Reading a Helical Binder Against a DUF3368 Protein, One Edit at a Time

The surface in question is a mostly helical patch, with loops along one side and a little strand at its edge. It offers a mixture of greasy side chains, positive charges and a few acidic and polar groups, so a binder lying across it has to match different chemistry along its length. The target is the DUF3368 domain-containing protein from Candidatus Woesearchaeota archaeon, and the sequence shown may be one domain of it. The binder is a minibinder of 63 residues. Every structure and every binding effect described here is computed, not measured; plausible as they may be, they remain predictions.

Target sequence: MISNATPLICLAKINQLELLRKLFTKIIIPLDVKEELFVPGKPGQHTLQEAIEKNWITLVNPVKIIVLGLGKGETAAISLAREQNDSIILDDAAAIKAAEALAIPTLRTTTVLFLAVQKKILTKKEALFFLNQLIENGYYIAPRYYALLVEKLNVKTTTNI
Starting binder sequence: NSAYYAGLSPAEKELYDQDMQMLRYMAREFVKEYERLVAEGASDEALQEATDDFIEFAKNLFN

Backbone model:
């Protein structure tokens, strides 16, 4: 699994970077993504550094950069995903469209939570809690889309209370 | 179905796109696993179990 910087930063901020290890075993990032993660003052750097030291986040650069008109990290990550014949985690709509036009399977940071529910790593209630934690820590979601995600995570339980 | 998708609101399209992205990822992982099991000489029962696990995932994704 290849990842952009945004999914890693967002999950590290909420102390849920380990979900990526549990779902995908290894995450691969290019140097341009690693540089974005370790800009001085960025949150979650200790957790990200530990993941790199434990070798479940690894550094691999693409041999050839595809010109996409995107940021450096996104461009390098998409180029790497194509060369590795792998999937990529991306949140920006333009980056997702570019990767999909190259036949690269894409996931979003929100998809990581839903996939964790499907794999029984998280309950629906836990995924909803972490979705709200993502938003509280600056992950943008359109309000109507958030409402649909909440509905999909809503567990209807029969309660005796 | 392009007619079904065209009738969705922007937010409903975004949810549909997320679900389809997850399905495409899981389908690719299933094909890789199935091919690995075949190459290792896995039993028909092991191949069927891997197939049934993917079908269950796909059913739960769309309810």
């Amino acid at each position: 699994m290849i990842s952009n910087a945004t999914p890693l930063i967002c999950l590290a901020k909420i102390n849920q970077l380990e979900l990526l290890r549990k779902l995908f075993t290894k995450i691969i990032i290019p140097l341009d993504v690693k540089e974005e993660l370790f800009v001085p003052g960025k949150p979650g750097q200790h957790t990200l550094q530990e993941a790199i030291e434990k070798n479940w986040i690894t550094l691999v650069n693409p041999v050839k950069i595809i010109v996409l008109g995107l940021g450096k990290g996104e461009t390098a990550a998409i180029s790497l995903a194509r060369e590795q014949n792998d999937s990529i985690i991306l949140d920006d709509a333009a980056a997702i469209k570019a990767a999909e036009a190259l036949a690269i399977p894409t996931l979003r940071t929100t998809t990581v939570l839903f996939l964790a529910v499907q794999k029984k790593i998280l309950t629906k209630k836990e995924a909803l809690f972490f979705l709200n934690q993502l938003i509280e820590n600056g992950y943008y979601i359109a309000p109507r889309y958030y409402a649909l995600l909440v509905e999909k995570l809503n567990v209807k339980t029969t309660t005796n209370i | 179905n392009s007619a079904y998708y065209a009738g969705l609101s922007p937010a409903e399209k975004e949810l549909y796109d997320q679900d389809m992205q997850m399905l495409r990822y899981m389908a690719r992982e299933f094909v890789k696993e199935y091919e690995r099991l075949v190459a290792e000489g896995a039993s028909d029962e092991a191949l069927q179990e891997a197939t049934d696990d993917f079908i269950e995932f796909a059913k739960n994704l769309f309810n």

On the target, Phe114, Leu115, Leu148 and Leu149 supply much of the greasy surface. Arg144 and Lys152 bring positive charge, as does Lys119, while Glu100 and Asp86 bring negative charge. The binder meets them mainly with its second helix, and its third helix adds Phe57 and Leu61. Each candidate below carries one or more edits to the parent, the best design so far. Try to guess each result before reading on.

What happens when the binder's second helix takes the edit arginine 28 to histidine? The candidate scores about level with the parent, which stays as it is. In the parent, Arg28 hydrogen-bonds to the target's Asn85, through both its side chain and its backbone, and packs against Asn85, Asp86 and Pro105. His28 keeps a hydrogen bond to Asn85 and its contact with Asp86 and Pro105. The smaller side chain probably preserves enough of the polar contact to break even.

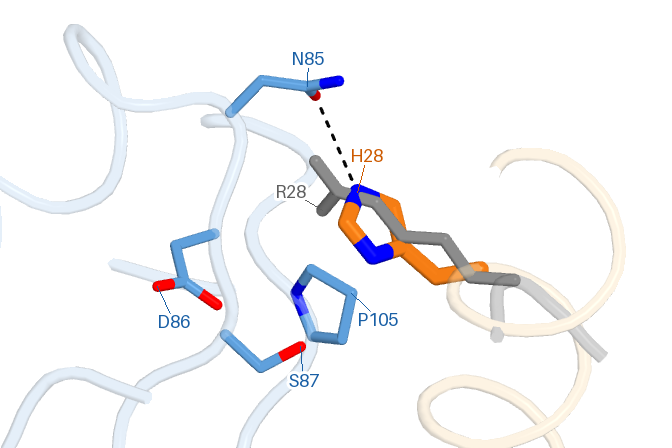
Arginine 28 to histidine, with the target's Asn85, Asp86, Ser87 and Pro105; the old side chain is gray, the new one orange and the target's residues blue. The close-ups each come from a single predicted structure, whose polar contacts are dashed; the description keeps to bonds found in a majority of the models.

What if four edits arrive together: methionine 22 to isoleucine, tyrosine 34 to phenylalanine and glutamate 40 to serine in helix 2, and alanine 58 to methionine in helix 3? This candidate scores below the parent, which is kept. Only Met22 had been touching the target, resting on Thr111, Phe114 and Leu115. The model does not place the new version reliably, so its contacts cannot be read, and the loss cannot be assigned to any one edit.

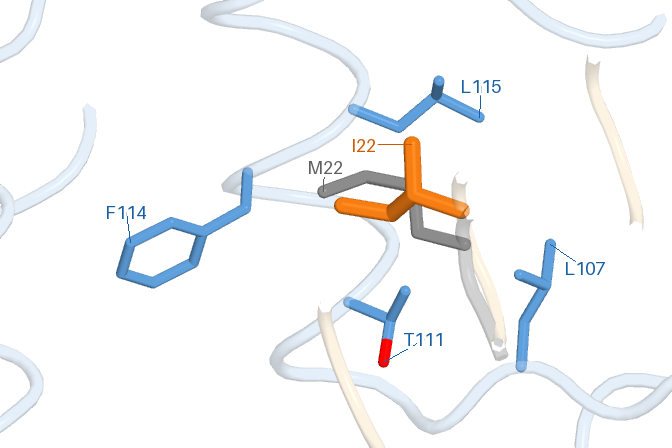
Methionine 22 to isoleucine, with the target's Leu107, Thr111, Phe114 and Leu115.

Would a greasy residue do better near the target's Leu148, through the edit glutamate 12 to isoleucine in helix 2? No: the edit is predicted to weaken binding, and the parent stands. Glu12 packs against Leu148 in the parent, while the isoleucine version has no pose firm enough to interpret. On polarity alone isoleucine looks the better partner for a leucine, so the contacts leave this result unexplained.

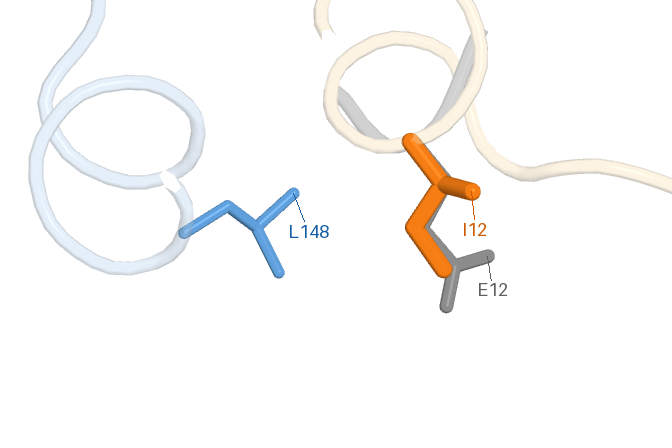
Glutamate 12 to isoleucine, with the target's Leu148.

How does the binder take methionine 26 to glutamate and glutamate 35 to arginine in helix 2, together with lysine 59 to glutamate in helix 3 and asparagine 63 to glutamine in the final loop? Computed binding goes down by a large margin, and the parent is unchanged. Met26 had packed against the target's Leu115 and Lys119; the other three positions had no steady contact. Again the model gives no dependable placement, and with four edits made at once the cause stays open.

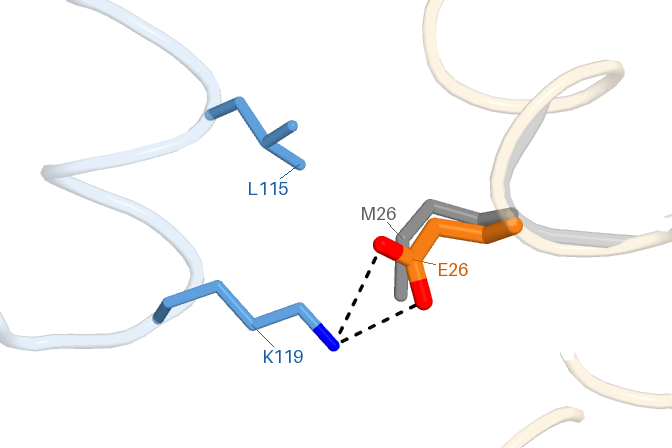
Methionine 26 to glutamate, with the target's Leu115 and Lys119.

What about alanine 11 to leucine, glutamine 18 to methionine and arginine 28 to histidine in helix 2, plus aspartate 44 to arginine in helix 3? This candidate scores above the parent and replaces it, with all four edits carried forward. Leu11 packs on the target's Arg144 and Leu148, where Ala11 had met Arg144 and Tyr145. Gln18 had hydrogen-bonded to Thr110 and Tyr145 and packed on Thr111; Met18 packs on Phe114, Leu149 and Lys152 instead. His28 holds on to Asn85, Asp86 and Pro105, and Arg44 touches nothing steadily. Around them, the binder's Glu14 trades a salt bridge with Arg108 for one with Arg144, Lys32 gains a hydrogen bond to the backbone of Asn85, and the backbone of Leu61 loses its hydrogen bond to Lys152. Nonpolar Met18 plausibly suits Phe114 and Leu149, but the group shares the credit.

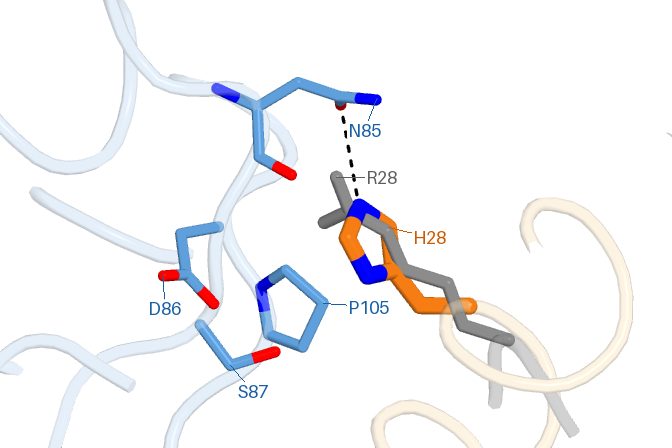
Arginine 28 to histidine, with the target's Asn85, Asp86, Ser87 and Pro105.

Can the new parent absorb methionine 18 to glutamine, arginine 24 to lysine and methionine 26 to phenylalanine in helix 2, with leucine 61 to isoleucine in helix 3? It scores far below the parent, so none of these is kept. In the parent, Met18 covers the target's Phe114, Leu149 and Lys152, Arg24 grazes Glu100 and Pro105, Met26 sits on Leu115 and Lys119, and Leu61 rests on Gln118. The edited binder has no trustworthy pose, and the four effects cannot be separated.

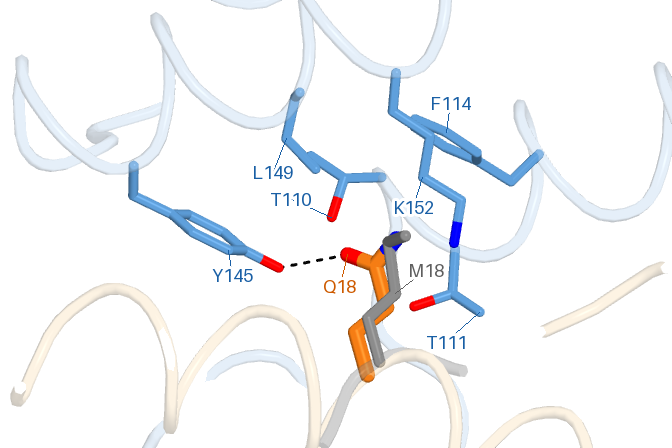
Methionine 18 to glutamine, with the target's Thr110, Thr111, Phe114, Tyr145, Leu149 and Lys152.

Now methionine 26 to glutamate comes back, this time alone: what does it do? It is predicted to strengthen binding, and Glu26 joins the parent. Met26 had packed on the target's Leu115 and Lys119; Glu26 forms a salt bridge with Lys119. The attraction between opposite charges is the likely reason. The same edit sat in an earlier group that scored far lower, but that group held three other edits and was built on a different parent.

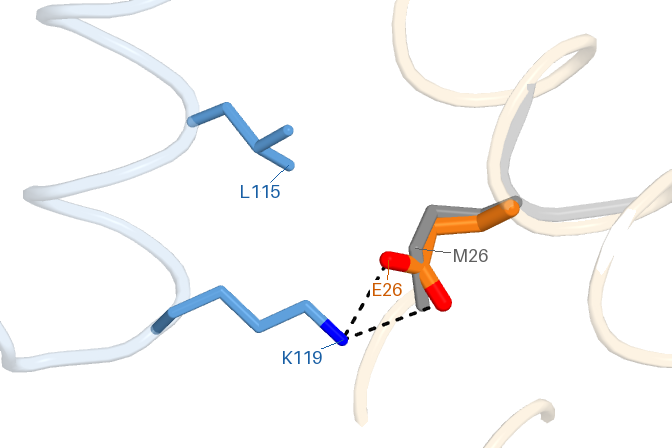
Methionine 26 to glutamate, with the target's Leu115 and Lys119.

Does position 22, in the middle of helix 2, accept a polar side chain of similar length, through methionine 22 to glutamine? Computed binding drops sharply, and the methionine stays. Met22 packs on the target's Thr111, Phe114 and Leu115, whereas Gln22 keeps only Thr111. A polar amide is probably a poor match for the greasy pair it has left behind.

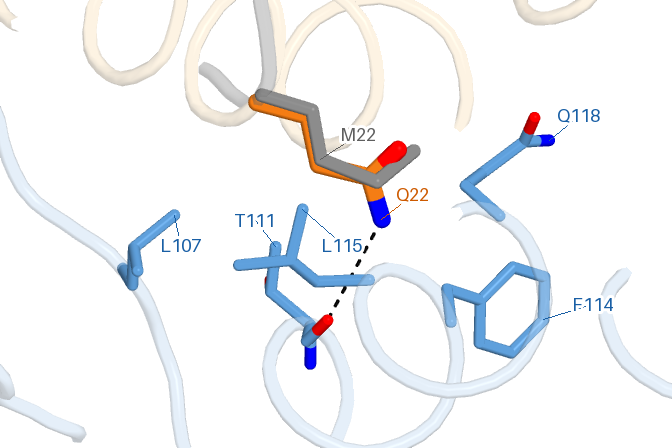
Methionine 22 to glutamine, with the target's Leu107, Thr111, Phe114, Leu115 and Gln118.

One position back, what follows from glutamine 21 to serine? The candidate scores above the parent and takes its place. That may surprise, because Gln21 had a hydrogen bond to the target's Thr106, while Ser21 only skims Thr106, Leu107 and Thr111. The binder's Leu11 also lets go of Leu148. Nothing in these contacts accounts for the gain.

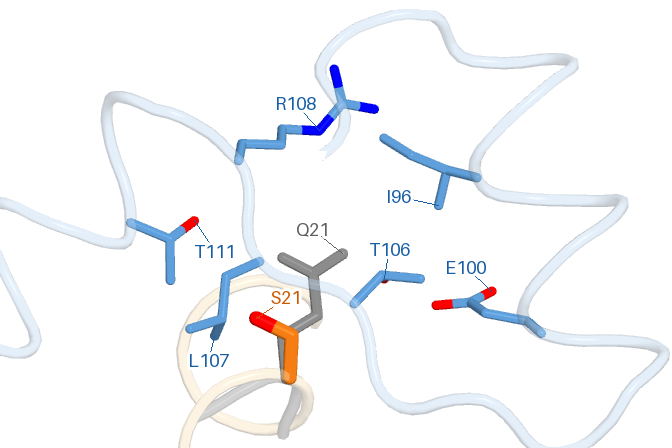
Glutamine 21 to serine, with the target's Ile96, Glu100, Thr106, Leu107, Arg108 and Thr111.

Could a large aromatic residue reach further, with methionine 18 to tyrosine? It is predicted to weaken binding by a wide margin, and the parent keeps Met18. Yet Tyr18 makes more contacts: hydrogen bonds to Thr110 and Thr111 of the target, through side chains and backbone alike, and packing on those two plus Phe114, Tyr145 and Leu149. Met18 had packed on Thr111, Phe114, Leu149 and Lys152. Elsewhere the binder's Glu14 gains a salt bridge with Arg144, but Leu11 loses Tyr145, Leu15 loses Lys152 and Leu61 loses Gln118. The bulkier ring may disturb its neighbors, at a cost its own contacts do not repay.

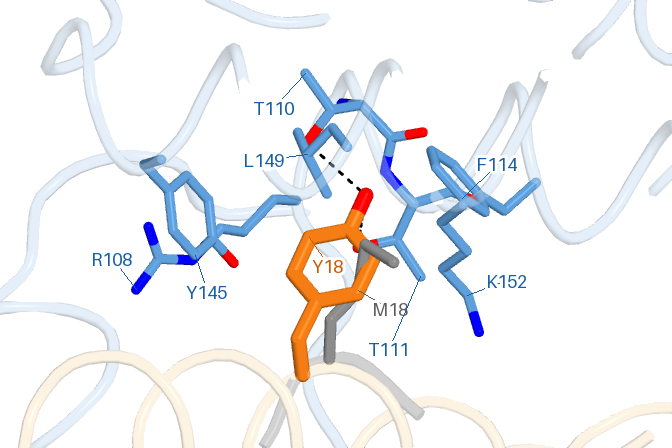
Methionine 18 to tyrosine, with the target's Arg108, Thr110, Thr111, Phe114, Tyr145, Leu149 and Lys152.

If position 22 wants a nonpolar side chain, will a shorter one serve, as in methionine 22 to valine? Not according to the model: the candidate scores below the parent, which holds its place. Val22 makes only light contact with the target's Leu107, Thr111 and Leu115, and the packing on Phe114 is gone. Leu11 and Leu15 of the binder both pick up Leu148, though Leu11 gives up Tyr145. Valine is probably too small to fill the methionine's place.

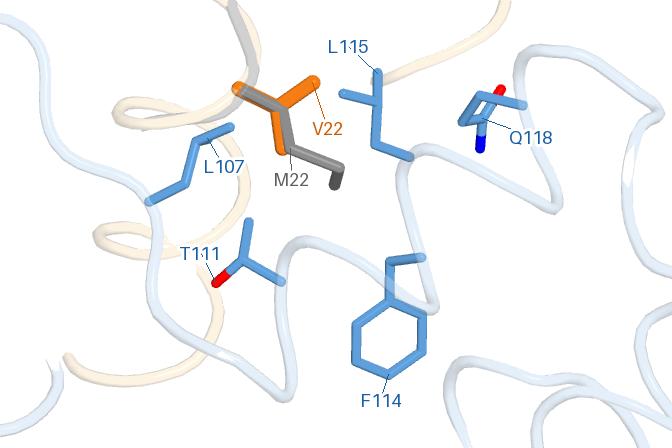
Methionine 22 to valine, with the target's Leu107, Thr111, Phe114, Leu115 and Gln118.

What if position 11 returns to its original residue, leucine 11 to alanine? Computed binding goes up, and the alanine is carried forward. Leu11 packs on the target's Arg144 and Tyr145, and Ala11 meets the same two. The only recorded loss is the contact between the binder's Leu15 and Lys152. The small side chain seems to be enough here, so the leucine that came in with three other edits was probably not what this parent needed.

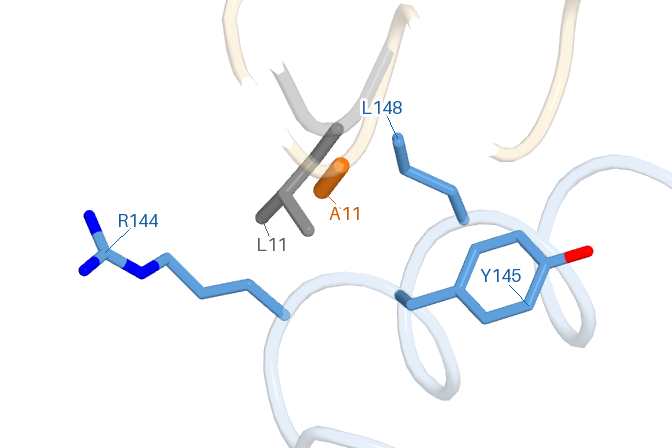
Leucine 11 to alanine, with the target's Arg144, Tyr145 and Leu148.

Does a charge added near the end of helix 2 matter, as in alanine 39 to glutamate? The score is essentially unchanged, and the parent keeps its alanine. Neither residue has a steady contact with the target, which fits the lack of effect.

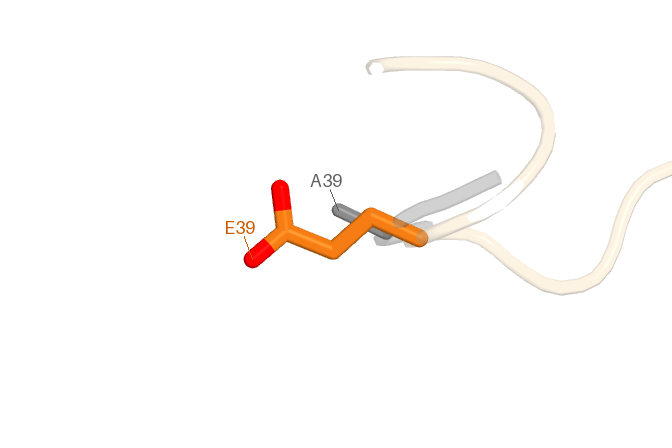
Alanine 39 to glutamate, a position with no target residue close enough to be drawn.

How does helix 2 respond to alanine 11 to glycine, glutamate 14 to tyrosine, serine 21 to threonine and tyrosine 25 to asparagine, all at once? The candidate scores far below the parent, which remains. Ala11 had touched the target's Arg144 and Tyr145, Glu14 had packed on Tyr145, and Ser21 had made its light contacts. Tyr25 had the widest reach, across Met1, Phe24, Ser87, Leu107 and Leu115. No new contact can be read with confidence. Losing the aromatic Tyr25 may contribute, but the group does not isolate it.

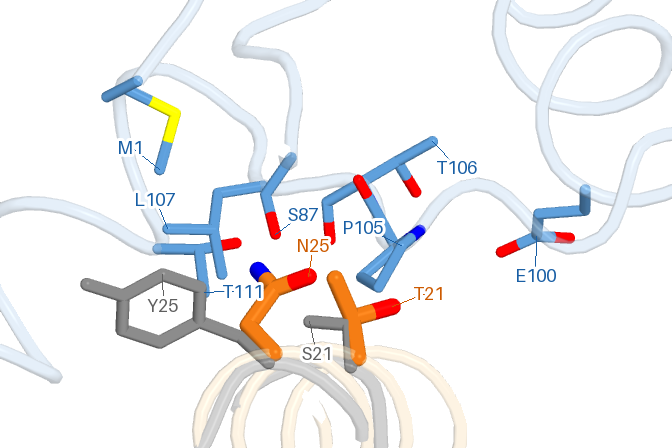
Tyrosine 25 to asparagine and serine 21 to threonine, laid onto the earlier design's pose, with the target's Met1, Ser87, Glu100, Pro105, Thr106, Leu107 and Thr111.

What becomes of glutamate 12 to isoleucine and glutamate 26 to glutamine in helix 2, joined by phenylalanine 57 to leucine and leucine 61 to methionine in helix 3? Together they are predicted to weaken binding greatly, and the parent is retained. Ile12 only grazes the target's Leu148, where Glu12 had packed. Gln26 swaps the salt bridge with Lys119 for a hydrogen bond to Gln118. Leu57 loses Leu115 and merely brushes Gln118, while Met61 makes slight contact with Gln118 and Lys152. The binder's Lys32 also loses its bond to the backbone of Asn85. Contact thins out at several places, so the blame is shared.

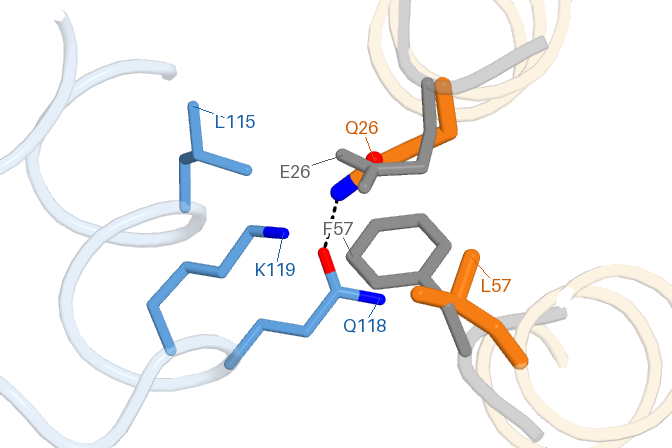
Phenylalanine 57 to leucine and glutamate 26 to glutamine, with the target's Leu115, Gln118 and Lys119.

Serine 21 touches the target only lightly, so is serine 21 to proline harmless? Far from it: computed binding falls steeply, and the serine stays. Pro21 still skims the target's Thr106 and Leu107, losing only Thr111. The larger shifts are elsewhere: the binder's Ala11 loses Arg144 and Tyr145, and Glu14 leaves Tyr145 for Arg144 and Leu148, where Leu15 joins it. Proline tends to disrupt a helix, which is the likely trouble.

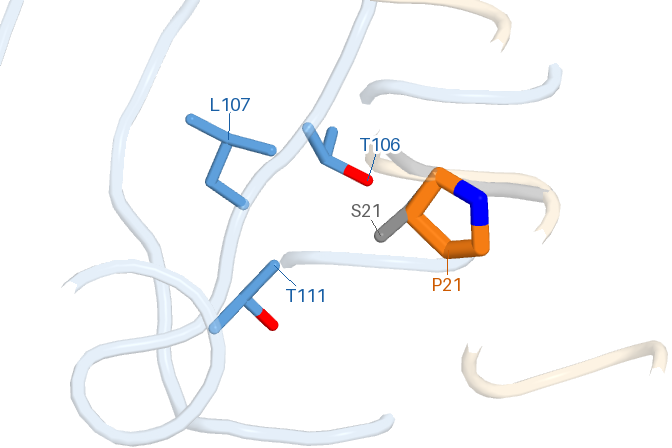
Serine 21 to proline, with the target's Thr106, Leu107 and Thr111.

What if helix 2 takes glutamate 14 to leucine, leucine 15 to valine, serine 21 to leucine and tyrosine 25 to glutamate? This one scores far below the parent, which is unchanged. Glu14 and Leu15 had both packed on the target's Tyr145, Ser21 had its light touches, and Tyr25 had spanned Met1, Phe24, Ser87, Leu107 and Leu115. The new side chains have no reliable placement. A charged residue in place of Tyr25 is a poor match for that largely greasy pocket, though it is only one suspect among four.

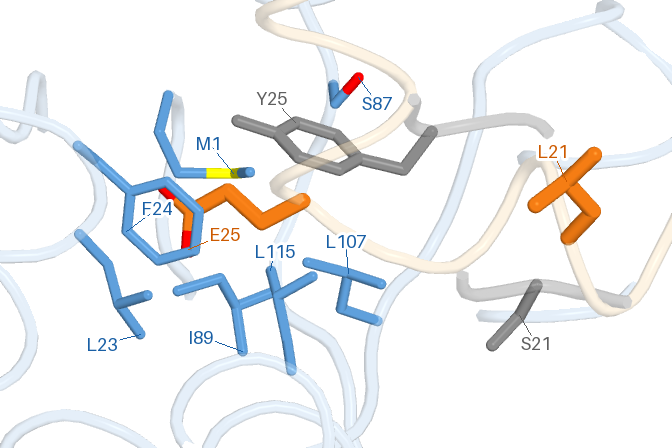
Tyrosine 25 to glutamate and serine 21 to leucine, laid onto the earlier design's pose, with the target's Met1, Leu23, Phe24, Ser87, Ile89, Leu107 and Leu115.

And alanine 11 to valine, glutamate 14 to valine and arginine 24 to aspartate in helix 2, with phenylalanine 57 to methionine in helix 3? The candidate scores far below the parent, and no edit is kept. Val11 moves from the target's Arg144 and Tyr145 to Leu148, while Val14 stays on Tyr145. Arg24 had a salt bridge with Glu100; Asp24 only grazes Pro105. Met57 keeps Gln118 but loses Leu115. The binder's Leu15 gains Leu148, and His28 gains a hydrogen bond to the backbone of Asn85. Aspartate shares the negative charge of Glu100, so that swap may hurt, but the other three edits cloud the picture.

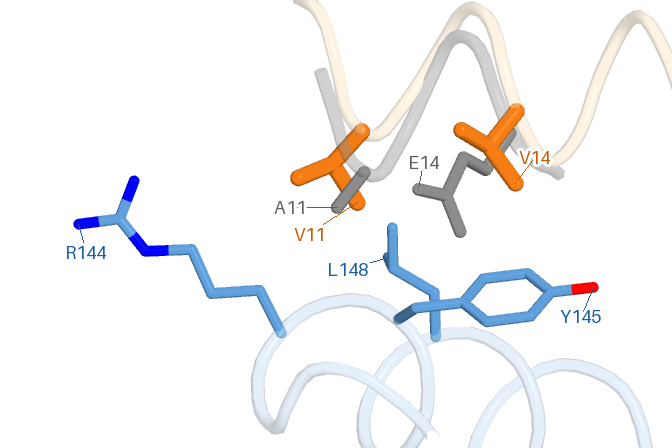
Alanine 11 to valine and glutamate 14 to valine, with the target's Arg144, Tyr145 and Leu148.

The best design overall is therefore the parent that took alanine back at position 11. It differs from the start by glutamine 18 to methionine, glutamine 21 to serine, methionine 26 to glutamate, arginine 28 to histidine and aspartate 44 to arginine. It is predicted to bind far better than the starting design, and the model places its interface with confidence.

Final binder sequence: NSAYYAGLSPAEKELYDMDMSMLRYEAHEFVKEYERLVAEGASREALQEATDDFIEFAKNLFN

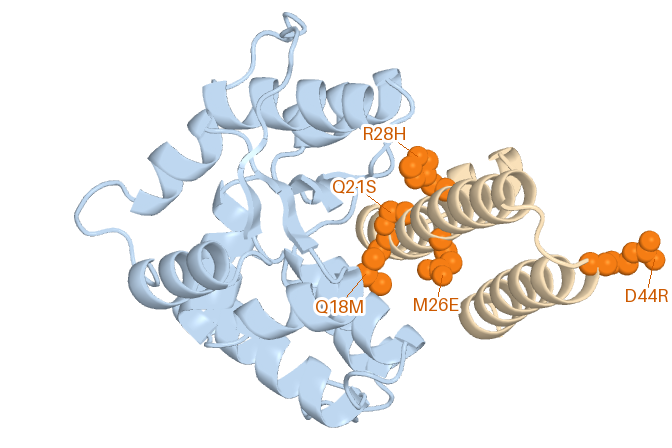
The whole final complex, with the target in pale blue, the binder in pale orange, and the side chains that differ from the start as orange spheres.

What does this target want from a binder? The predictions favor a second helix that changes character along its length. At position 22 they favor methionine, long and nonpolar, against the target's Thr111, Phe114 and Leu115: glutamine and valine each lose alone, and isoleucine loses within a group. Position 18 also favors methionine over tyrosine, while glutamine there has been compared only in groups. At position 26, glutamate facing Lys119 is favored over methionine in the later parent.

Small residues are favored at two places: alanine over leucine at position 11, and serine over glutamine or proline at position 21. Position 28 takes arginine or histidine about equally well when tested alone, both reaching Asn85. Glutamate at position 12 is favored over isoleucine, for reasons the contacts do not show.

Tyr25, Glu14, Arg24, Phe57 and Leu61 also carry the modelled interface. Every group that changes any of them scores far lower, yet none was changed alone, so keeping them is a cautious choice and not a proven need. What the predictions advise against is a polar or shortened side chain at position 22, a bulky ring at position 18 and a proline within the helix. They also warn against counting contacts: tyrosine 18 gained several and still lost, while serine 21 gave up a hydrogen bond and still came out ahead.